The target is YdfG, a bacterial NADP-dependent 3-hydroxy acid dehydrogenase.

Target sequence: MINNAGIMPLSKLSALKVAEWEQTINVNIRGVLHGIAAVLPGWTARGRGHVINLSSIGGRVVFPAAAVYCASKFAVQAISEGLRQETTCIRVTIVSPGVVESELALSISDEPTRQYMEDFRKIAIKPEAIAKAIAFAIDQPYDVDVSEIVVRPTASPY

Starting binder: GLVSVSFRTETRRLPHKIGRATIDFRRTVGRIREPGLFVGNAPASDEPDPEQDARFERAVAEQLRLARLVVGLLVESRLRRLAAQ

Predicted starting complex, target first:
């Protein structure tokens, strides 16, 4: 299972975009939990599964305009580790990308923040790099759990 | 023998205003089936919001693109291993 359906509507907290905060928590945190809930009973009963959760480097550090997004990705880290500790038959992998070439930034409604993010897109890694990391984790022997992969642009200090 | 790969996608909503997209990848090599891939999803708000809906649909589209890339890489890896036997 790959839980990657995340959103990133960045803005400074002072912009008070409460509806965007609620959606971020709902998609990025509840989405992961509901994905786990859908597979966990059946996969535990069959004794095999692999849960792959997309966090971010924003799940390891916090950036300006990204407080709620980062909080959601920190939560994904905690949920993933909790699941890993509670099972002996399901592999759990956290994939933490840096800046990835994507259209998620187009959904940023705060214009100053959107302009700021355009500079990061210039050094973004391609989605293929994330897919290769995921494929590597899946392609291990079943008794080997790749617990976390961090994938950054070389040019990024973050 | 022949290598067969199956790819299946589904989207469903869970109860209580919870949306979920499911991707089930089945790759068959002989009699062995691969585990499915599952895309997590979250509820929309109680009221329609075109900006939120668009943001959510982009997130689902990104997940589907990523899942297709991963499946392609796994198929290639399995074919390479079979060719080496």
């Amino acid at each position: 299972m790959i839980n990657n359906a995340g959103i990133m509507p960045l803005s400074k907290l002072s912009a008070l975009k409460v509806a965007e905060w609620e959606q971020t928590i709902n998609v990025n945190i509840r989405g992961v939990l509901h994905g786990i809930a859908a597979v966990l009973p059946g996969w535990t009963a069959r004794g095999r599964g692999h849960v792959i959760n997309l966090s971010s480097i924003g799940g390891r550090v916090v950036f300006p305009a990204a407080a709620v997004y980062c909080a959601s990705k920190f939560a994904v880290q905690a949920i993933s580790e909790g699941l890993r500790q509670e099972t002996t038959c399901i592999r759990v992998t956290i994939v933490s990308p840096g800046v990835v070439e994507s259209e998620l930034a187009l959904s940023i409604s705060d214009e100053p923040t959107r302009q700021y993010m355009e500079d990061f897109r210039k050094i973004a890694i391609k989605p293929e790099a994330i897919a290769k990391a995921i494929a590597f984790a899946i392609d291990q022997p079943y008794d080997v759990d790749v617990s976390e992969i961090v994938v950054r642009p070389t040019a990024s200090p973050y | 023998g022949l290598v067969s790969v199956s790819f299946r996608t589904e989207t469903r909503r869970l109860p209580h205003k919870i949306g979920r997209a499911t991707i089930d990848f089945r790759r068959t090599v002989g009699r062995i089936r691969e585990p499915g891939l599952f895309v997590g999803n979250a509820p929309a708000s109680d009221e329609p919001d075109p900006e939120q809906d668009a943001r959510f649909e982009r997130a689902v589209a990104e997940q589907l693109r990523l899942a297709r890339l991963v499946v392609g890489l796994l198929v290639e890896s399995r074919l390479r291993r079979l060719a080496a036997q």

Every structure and binding outcome here is predicted by computation, not measured.

What do the binder swaps L14V and F56I do to the strength of the complex? Nothing notable is predicted. L14, on the first strand, rests against target H34, a contact the shorter valine loses. Helix position 56 only grazes target Q23 and V27 with either side chain, while binder R55 gains contact with target E20. The starting design remains the incumbent, the best so far.

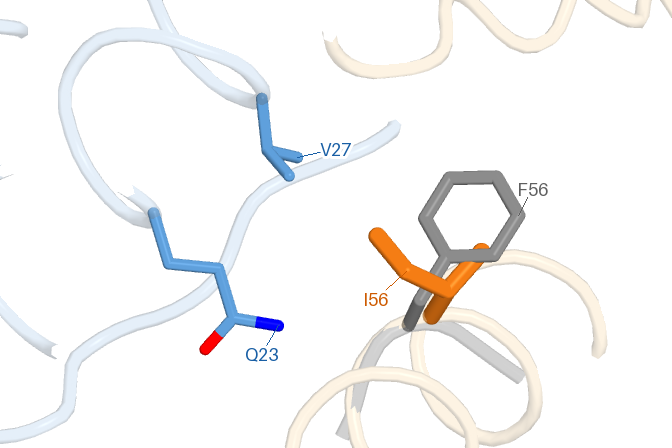
F56I beside target Q23 and V27, with the old side chain gray, the new one orange and target residues blue. Each close-up shows one of several predicted models, with close polar atoms joined by dashes; a bond that most other predictions lack is treated as absent in the text.

How do F38L and L74F alter the interaction? The predicted interaction is diminished, and the variant cannot be placed reliably. F38, on the third strand, touches target M1 and forms a backbone hydrogen bond with target I2. Helix residue L74 lies against target A135 and I138. Either size change could spoil the fit, and neither is kept.

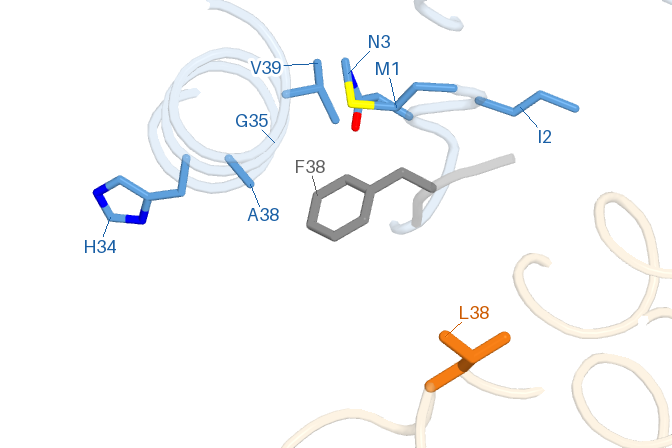
F38L, overlaid on the earlier pose, near target M1, I2 and N3.

How would R55H change the interaction? It is expected to weaken it, leaving the binding mode uncertain. From the helix, R55 lies along target I7, P9 and S107, forms a salt bridge with E20, and hydrogen bonds to Q23 and the S107 backbone. Histidine, shorter and mostly neutral, probably cannot span this network. The incumbent stands.

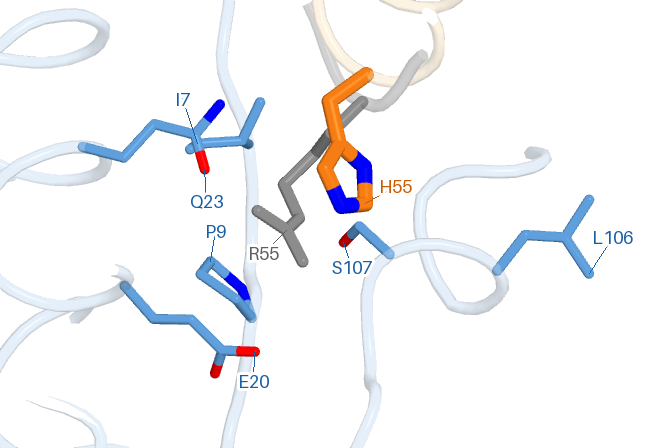
R55H among target I7, P9, E20, Q23 and S107.

What do I18S and R55K do to the complex? They are predicted to weaken it, and no clear docking emerges. Serine removes the second-strand hydrocarbon that meets target H34. Lysine keeps the charge that suits target E20 but lacks arginine's branched hydrogen-bonding tip. Either loss could matter, and both swaps are dropped.

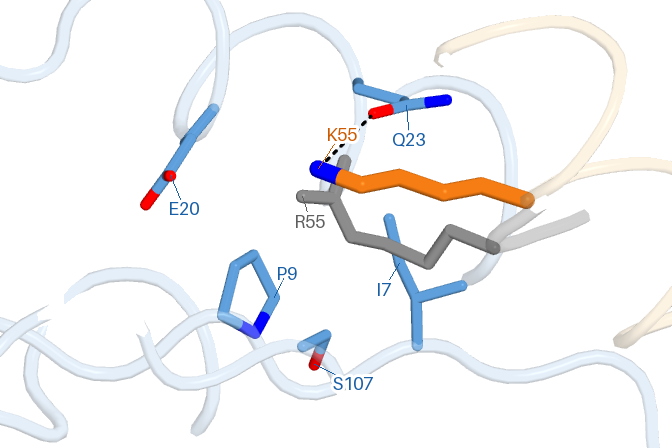
R55K among target I7, P9, E20, Q23 and S107.

How do A42D and L73Q alter the interaction? It is diminished in the prediction, with the binder's placement in doubt. A42, on the third strand, brushes target V27 and G31, while helix residue L73 covers target A131, K132 and A135. Putting charged or polar groups against largely nonpolar surfaces may be costly. The incumbent is unchanged.

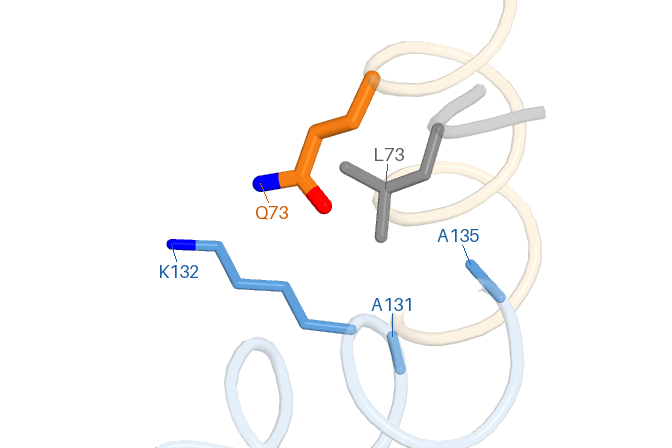
L73Q, overlaid on the earlier pose, beside target A131, K132 and A135.

How would G19R and A42G change the interaction? They are expected to weaken it, and the modelled arrangement is unreliable. G19, on the second strand, has no lasting target contact, and A42 has only light ones, so contacts explain little. Adding or removing glycine may disturb the binder's own strands. Neither swap is kept.

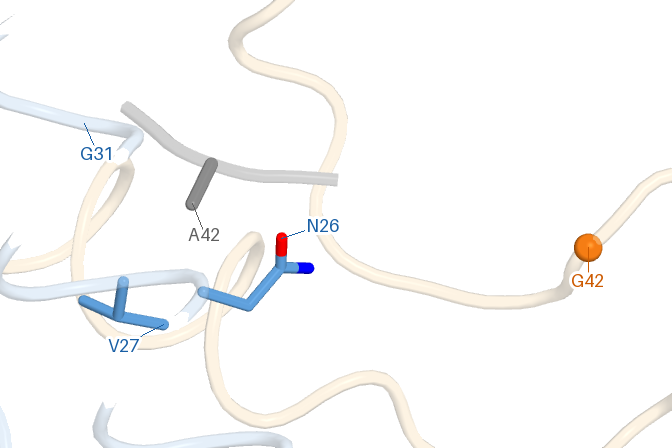
A42G, overlaid on the earlier pose, near target N26, V27 and G31.

What does L66F do to the complex? It weakens the predicted complex, which no longer has a well-defined geometry. Helix residue L66 nestles among target N4, I130, A131 and I134. Phenylalanine is also hydrophobic, so the trouble is probably its larger, rigid ring. Leucine stays.

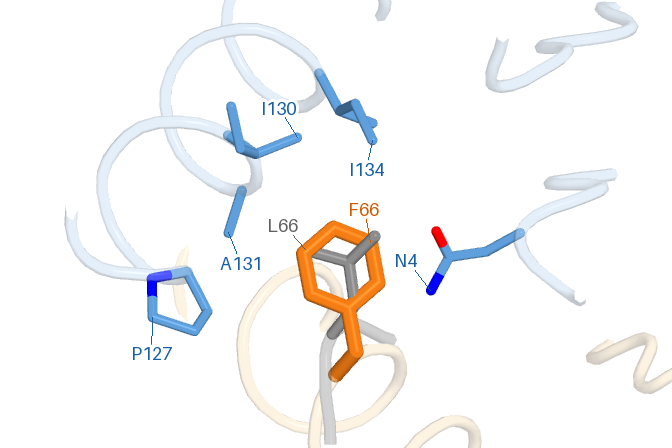
L66F among target N4, I130, A131 and I134.

How do R55S and L73V alter the interaction? The computed interaction is diminished, with no dependable placement. Serine is too short to reproduce arginine's links to target E20, Q23 and S107. Valine offers less reach toward target A131, K132 and A135 and suits a helix less well. The blame cannot be divided, and the incumbent holds.

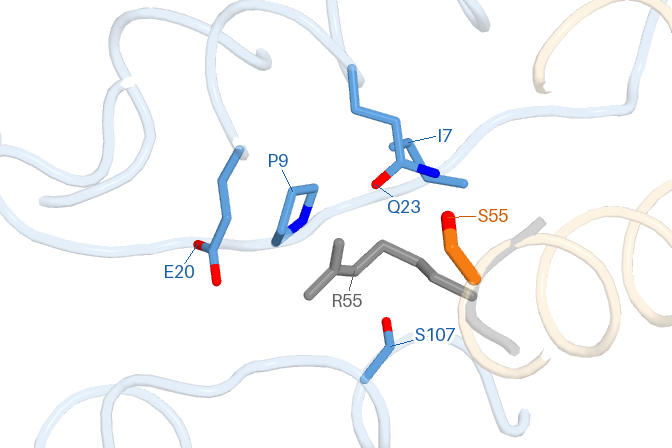
R55S, overlaid on the earlier pose, near target E20, Q23 and S107.

How would F38L and V70T change the interaction? They would weaken it, by prediction, and leave the docking unresolved. Helix residue V70 sits against target I2, A131 and I134. Threonine has a similar shape but brings a hydroxyl into this greasy patch, which may hurt, as may losing the F38 ring beside target M1. Both are discarded.

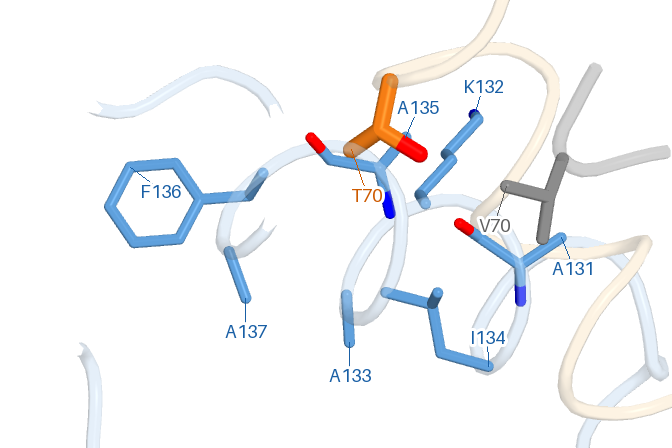
V70T, overlaid on the earlier pose, near target A131, I134 and A135.

What do F38L and L66Y do to the complex? They weaken it in the model, which finds no convincing fit. Tyrosine, like phenylalanine, may crowd the site by target I130 and I134. F38L has now appeared repeatedly in weaker variants, but always with a partner, so its own effect is unknown. The starting design remains the incumbent.

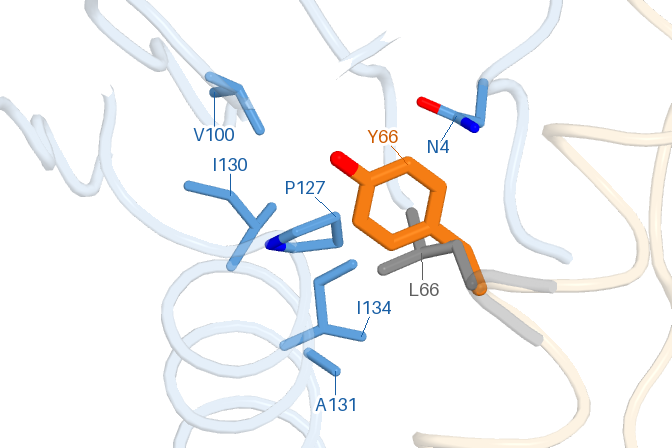
L66Y among target N4, I130, A131 and I134.

How does R33E alter the interaction? The predicted interaction is enhanced. Neither arginine nor glutamate at this third-strand position holds a contact with the target, so contacts do not explain the gain. The charge reversal might act through longer-range electrostatics or the binder's fold. This variant becomes the incumbent.

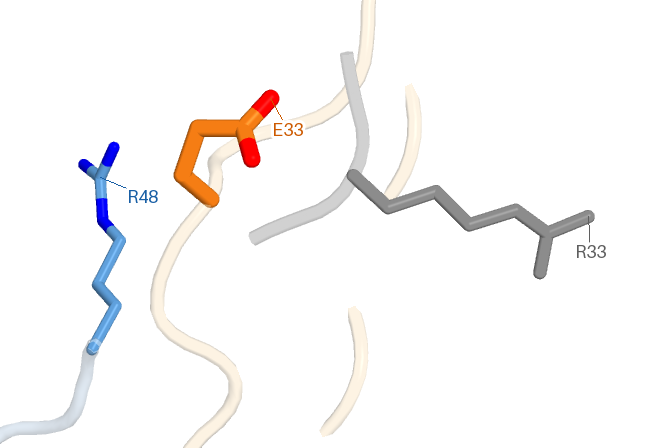
R33E, with the old binder overlaid on the new pose, and target R48.

How would P35E and L37K change the interaction? They are predicted to strengthen it greatly. On the third strand, P35 skims target M1, whereas glutamate makes no persistent contact. L37 only brushes the target in the incumbent, whereas lysine lies against target M1 and V39 and forms a backbone hydrogen bond with I2.

The binder also shifts. Its H16 and I18 engage target N26, and its V39 meets target M1. Binder Q52 loses hydrogen bonds to target A19 and Q23, and binder E51 leaves the like-charged target E20. Removing proline may help the strands pair, though neither swap is tested alone. Both are carried forward.

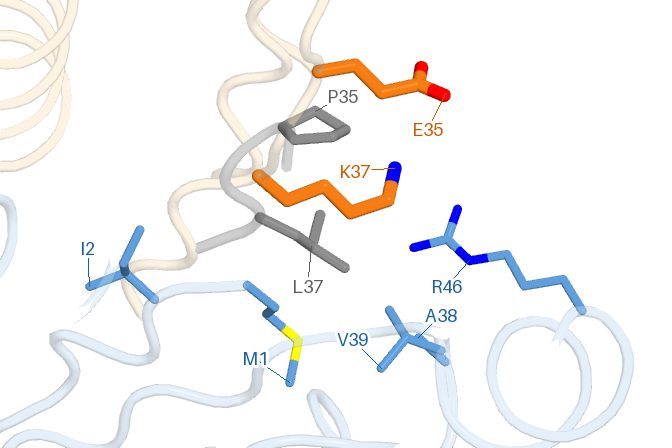
L37K and P35E near target M1, I2, A38, V39 and R46.

What do R27Y and K37L do to the complex? They strengthen the modelled complex. Position 27, on the second strand, stays off the target. The restored leucine keeps the backbone bond to target I2 and the contacts with M1 and V39, and adds W43, so that bond does not need lysine. Elsewhere, binder Q63 settles against target N4, and binder R78 forms a salt bridge with target D139. A better hydrophobic fit is plausible, but R27Y may contribute. Both join the incumbent.

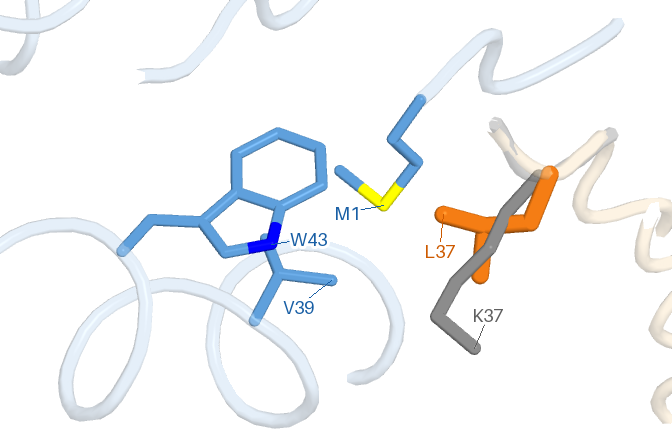
K37L beside target M1, V39 and W43.

How does R78N alter the interaction? It leaves the predicted interaction essentially unaltered. Asparagine gives up this helix residue's salt bridge to target D139 and makes no replacement contact, which suggests the bridge contributes little. The incumbent keeps R78.

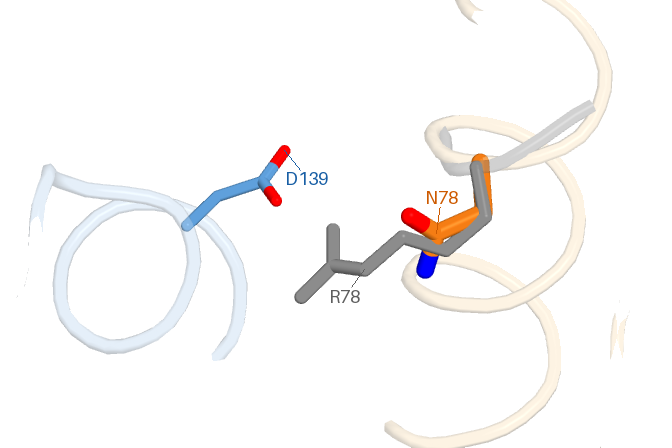
R78N near target D139.

How would A42H and V70W change the interaction? They are expected to weaken it severely. Histidine, like alanine, just grazes target V27. Tryptophan keeps valine's contacts with target A131 and I134 and adds I2. Binder L66 gains target P127, but binder Q63 loses its hydrogen bond and packing with target N4. The bulky ring may wedge the helix out of place, though A42H could share the blame. Neither is kept.

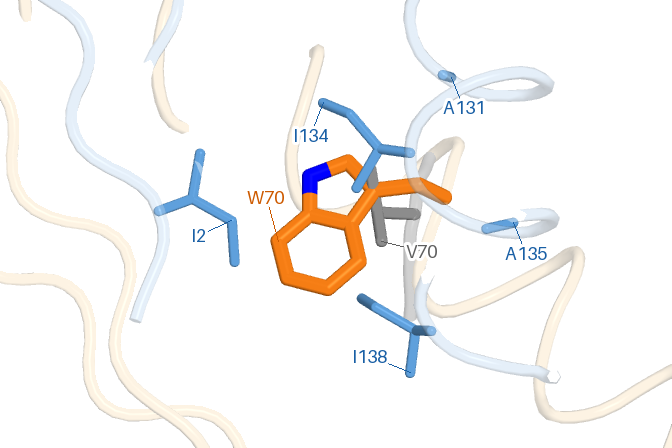
V70W among target I2, A131, I134, A135 and I138.

What do D24H and G40A do to the complex? They are predicted to strengthen it. Position 24, on the second strand, is out of contact before and after. On the third strand, alanine adds a faint touch on target N4 that glycine lacks. So small a contact explains little, though replacing glycine may steady the strand. This variant is the new incumbent.

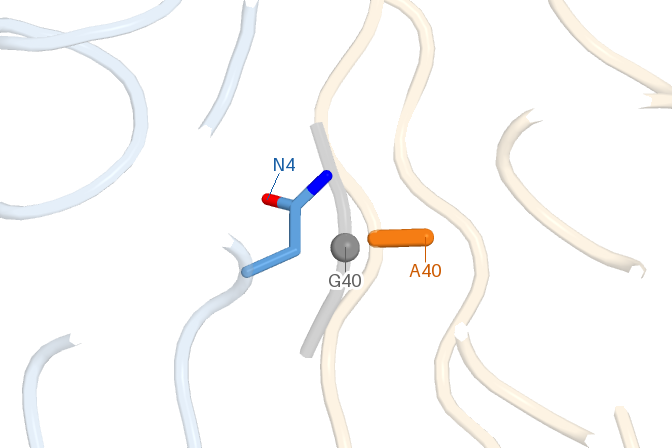
G40A beside target N4.

How does Q52R alter the interaction? The computed interaction is about the same. Glutamine and arginine at this helix position both merely skim target Q23, so the added charge appears to find no partner. Q52 stays.

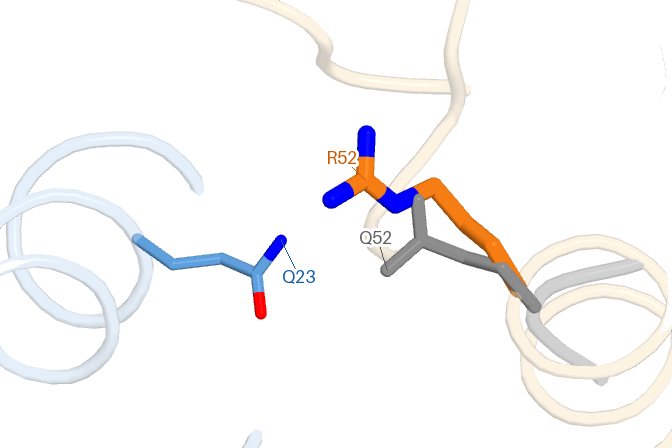
Q52R beside target Q23.

How would R20Y and L73A change the interaction? They would weaken it, according to the prediction. On the second strand, tyrosine turns arginine's glancing contacts with target H34 and G35 into closer packing, and binder V39 gains target N3. However, alanine gives up leucine's hold on target A131 and K132, keeping only a light touch on A135, and binder L66 loses target I134. The helix's losses plausibly outweigh the strands' gains. The incumbent stands.

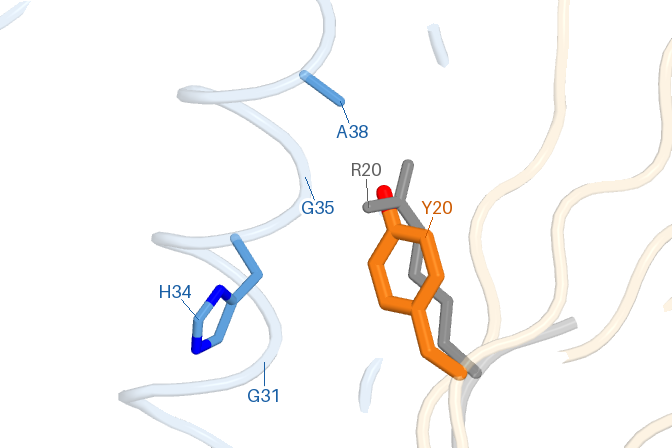
R20Y near target G31, H34, G35 and A38.

The best design overall carries D24H, R27Y, R33E, P35E and G40A, with leucine back at position 37. Its interface is modelled with confidence, and it is predicted to bind far better than the start.

Final binder: GLVSVSFRTETRRLPHKIGRATIHFRYTVGRIEEEGLFVANAPASDEPDPEQDARFERAVAEQLRLARLVVGLLVESRLRRLAAQ

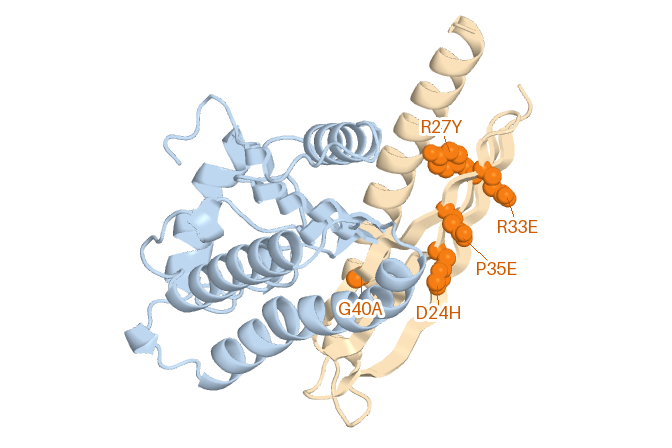
The final complex, with the target pale blue, the binder pale orange and side chains that differ from the start as orange spheres.

Against this target, the predictions favor a binder strand paired with the backbone of target I2 and N4, here through L37, V39 and N41, with hydrophobic side chains covering target M1 and W43. Alongside it, they favor a helix presenting aliphatic L66, L69, V70, L73 and L74 to the target surface from P127 to I138, with Q63 beside target I2 and N4. Binder H16 and I18 add contacts at target N26 and R30.

Polar helix residues line the edges, with binder R58 meeting target E103, and binder S77, R78 and R81 meeting target D139, although the R78 bridge looks dispensable. Arginine is favored at binder position 55 in the starting pose, but is not among the final design's main contacts. The predictions also favor the variants with glutamate at 33 and 35 and alanine at 40, for reasons that direct contacts leave unclear.

They disfavor an aromatic ring at binder position 66. Less certainly, because these swaps come in pairs, they argue against bulk or polarity at 70, a smaller or polar residue at 73, and replacing F38 or A42.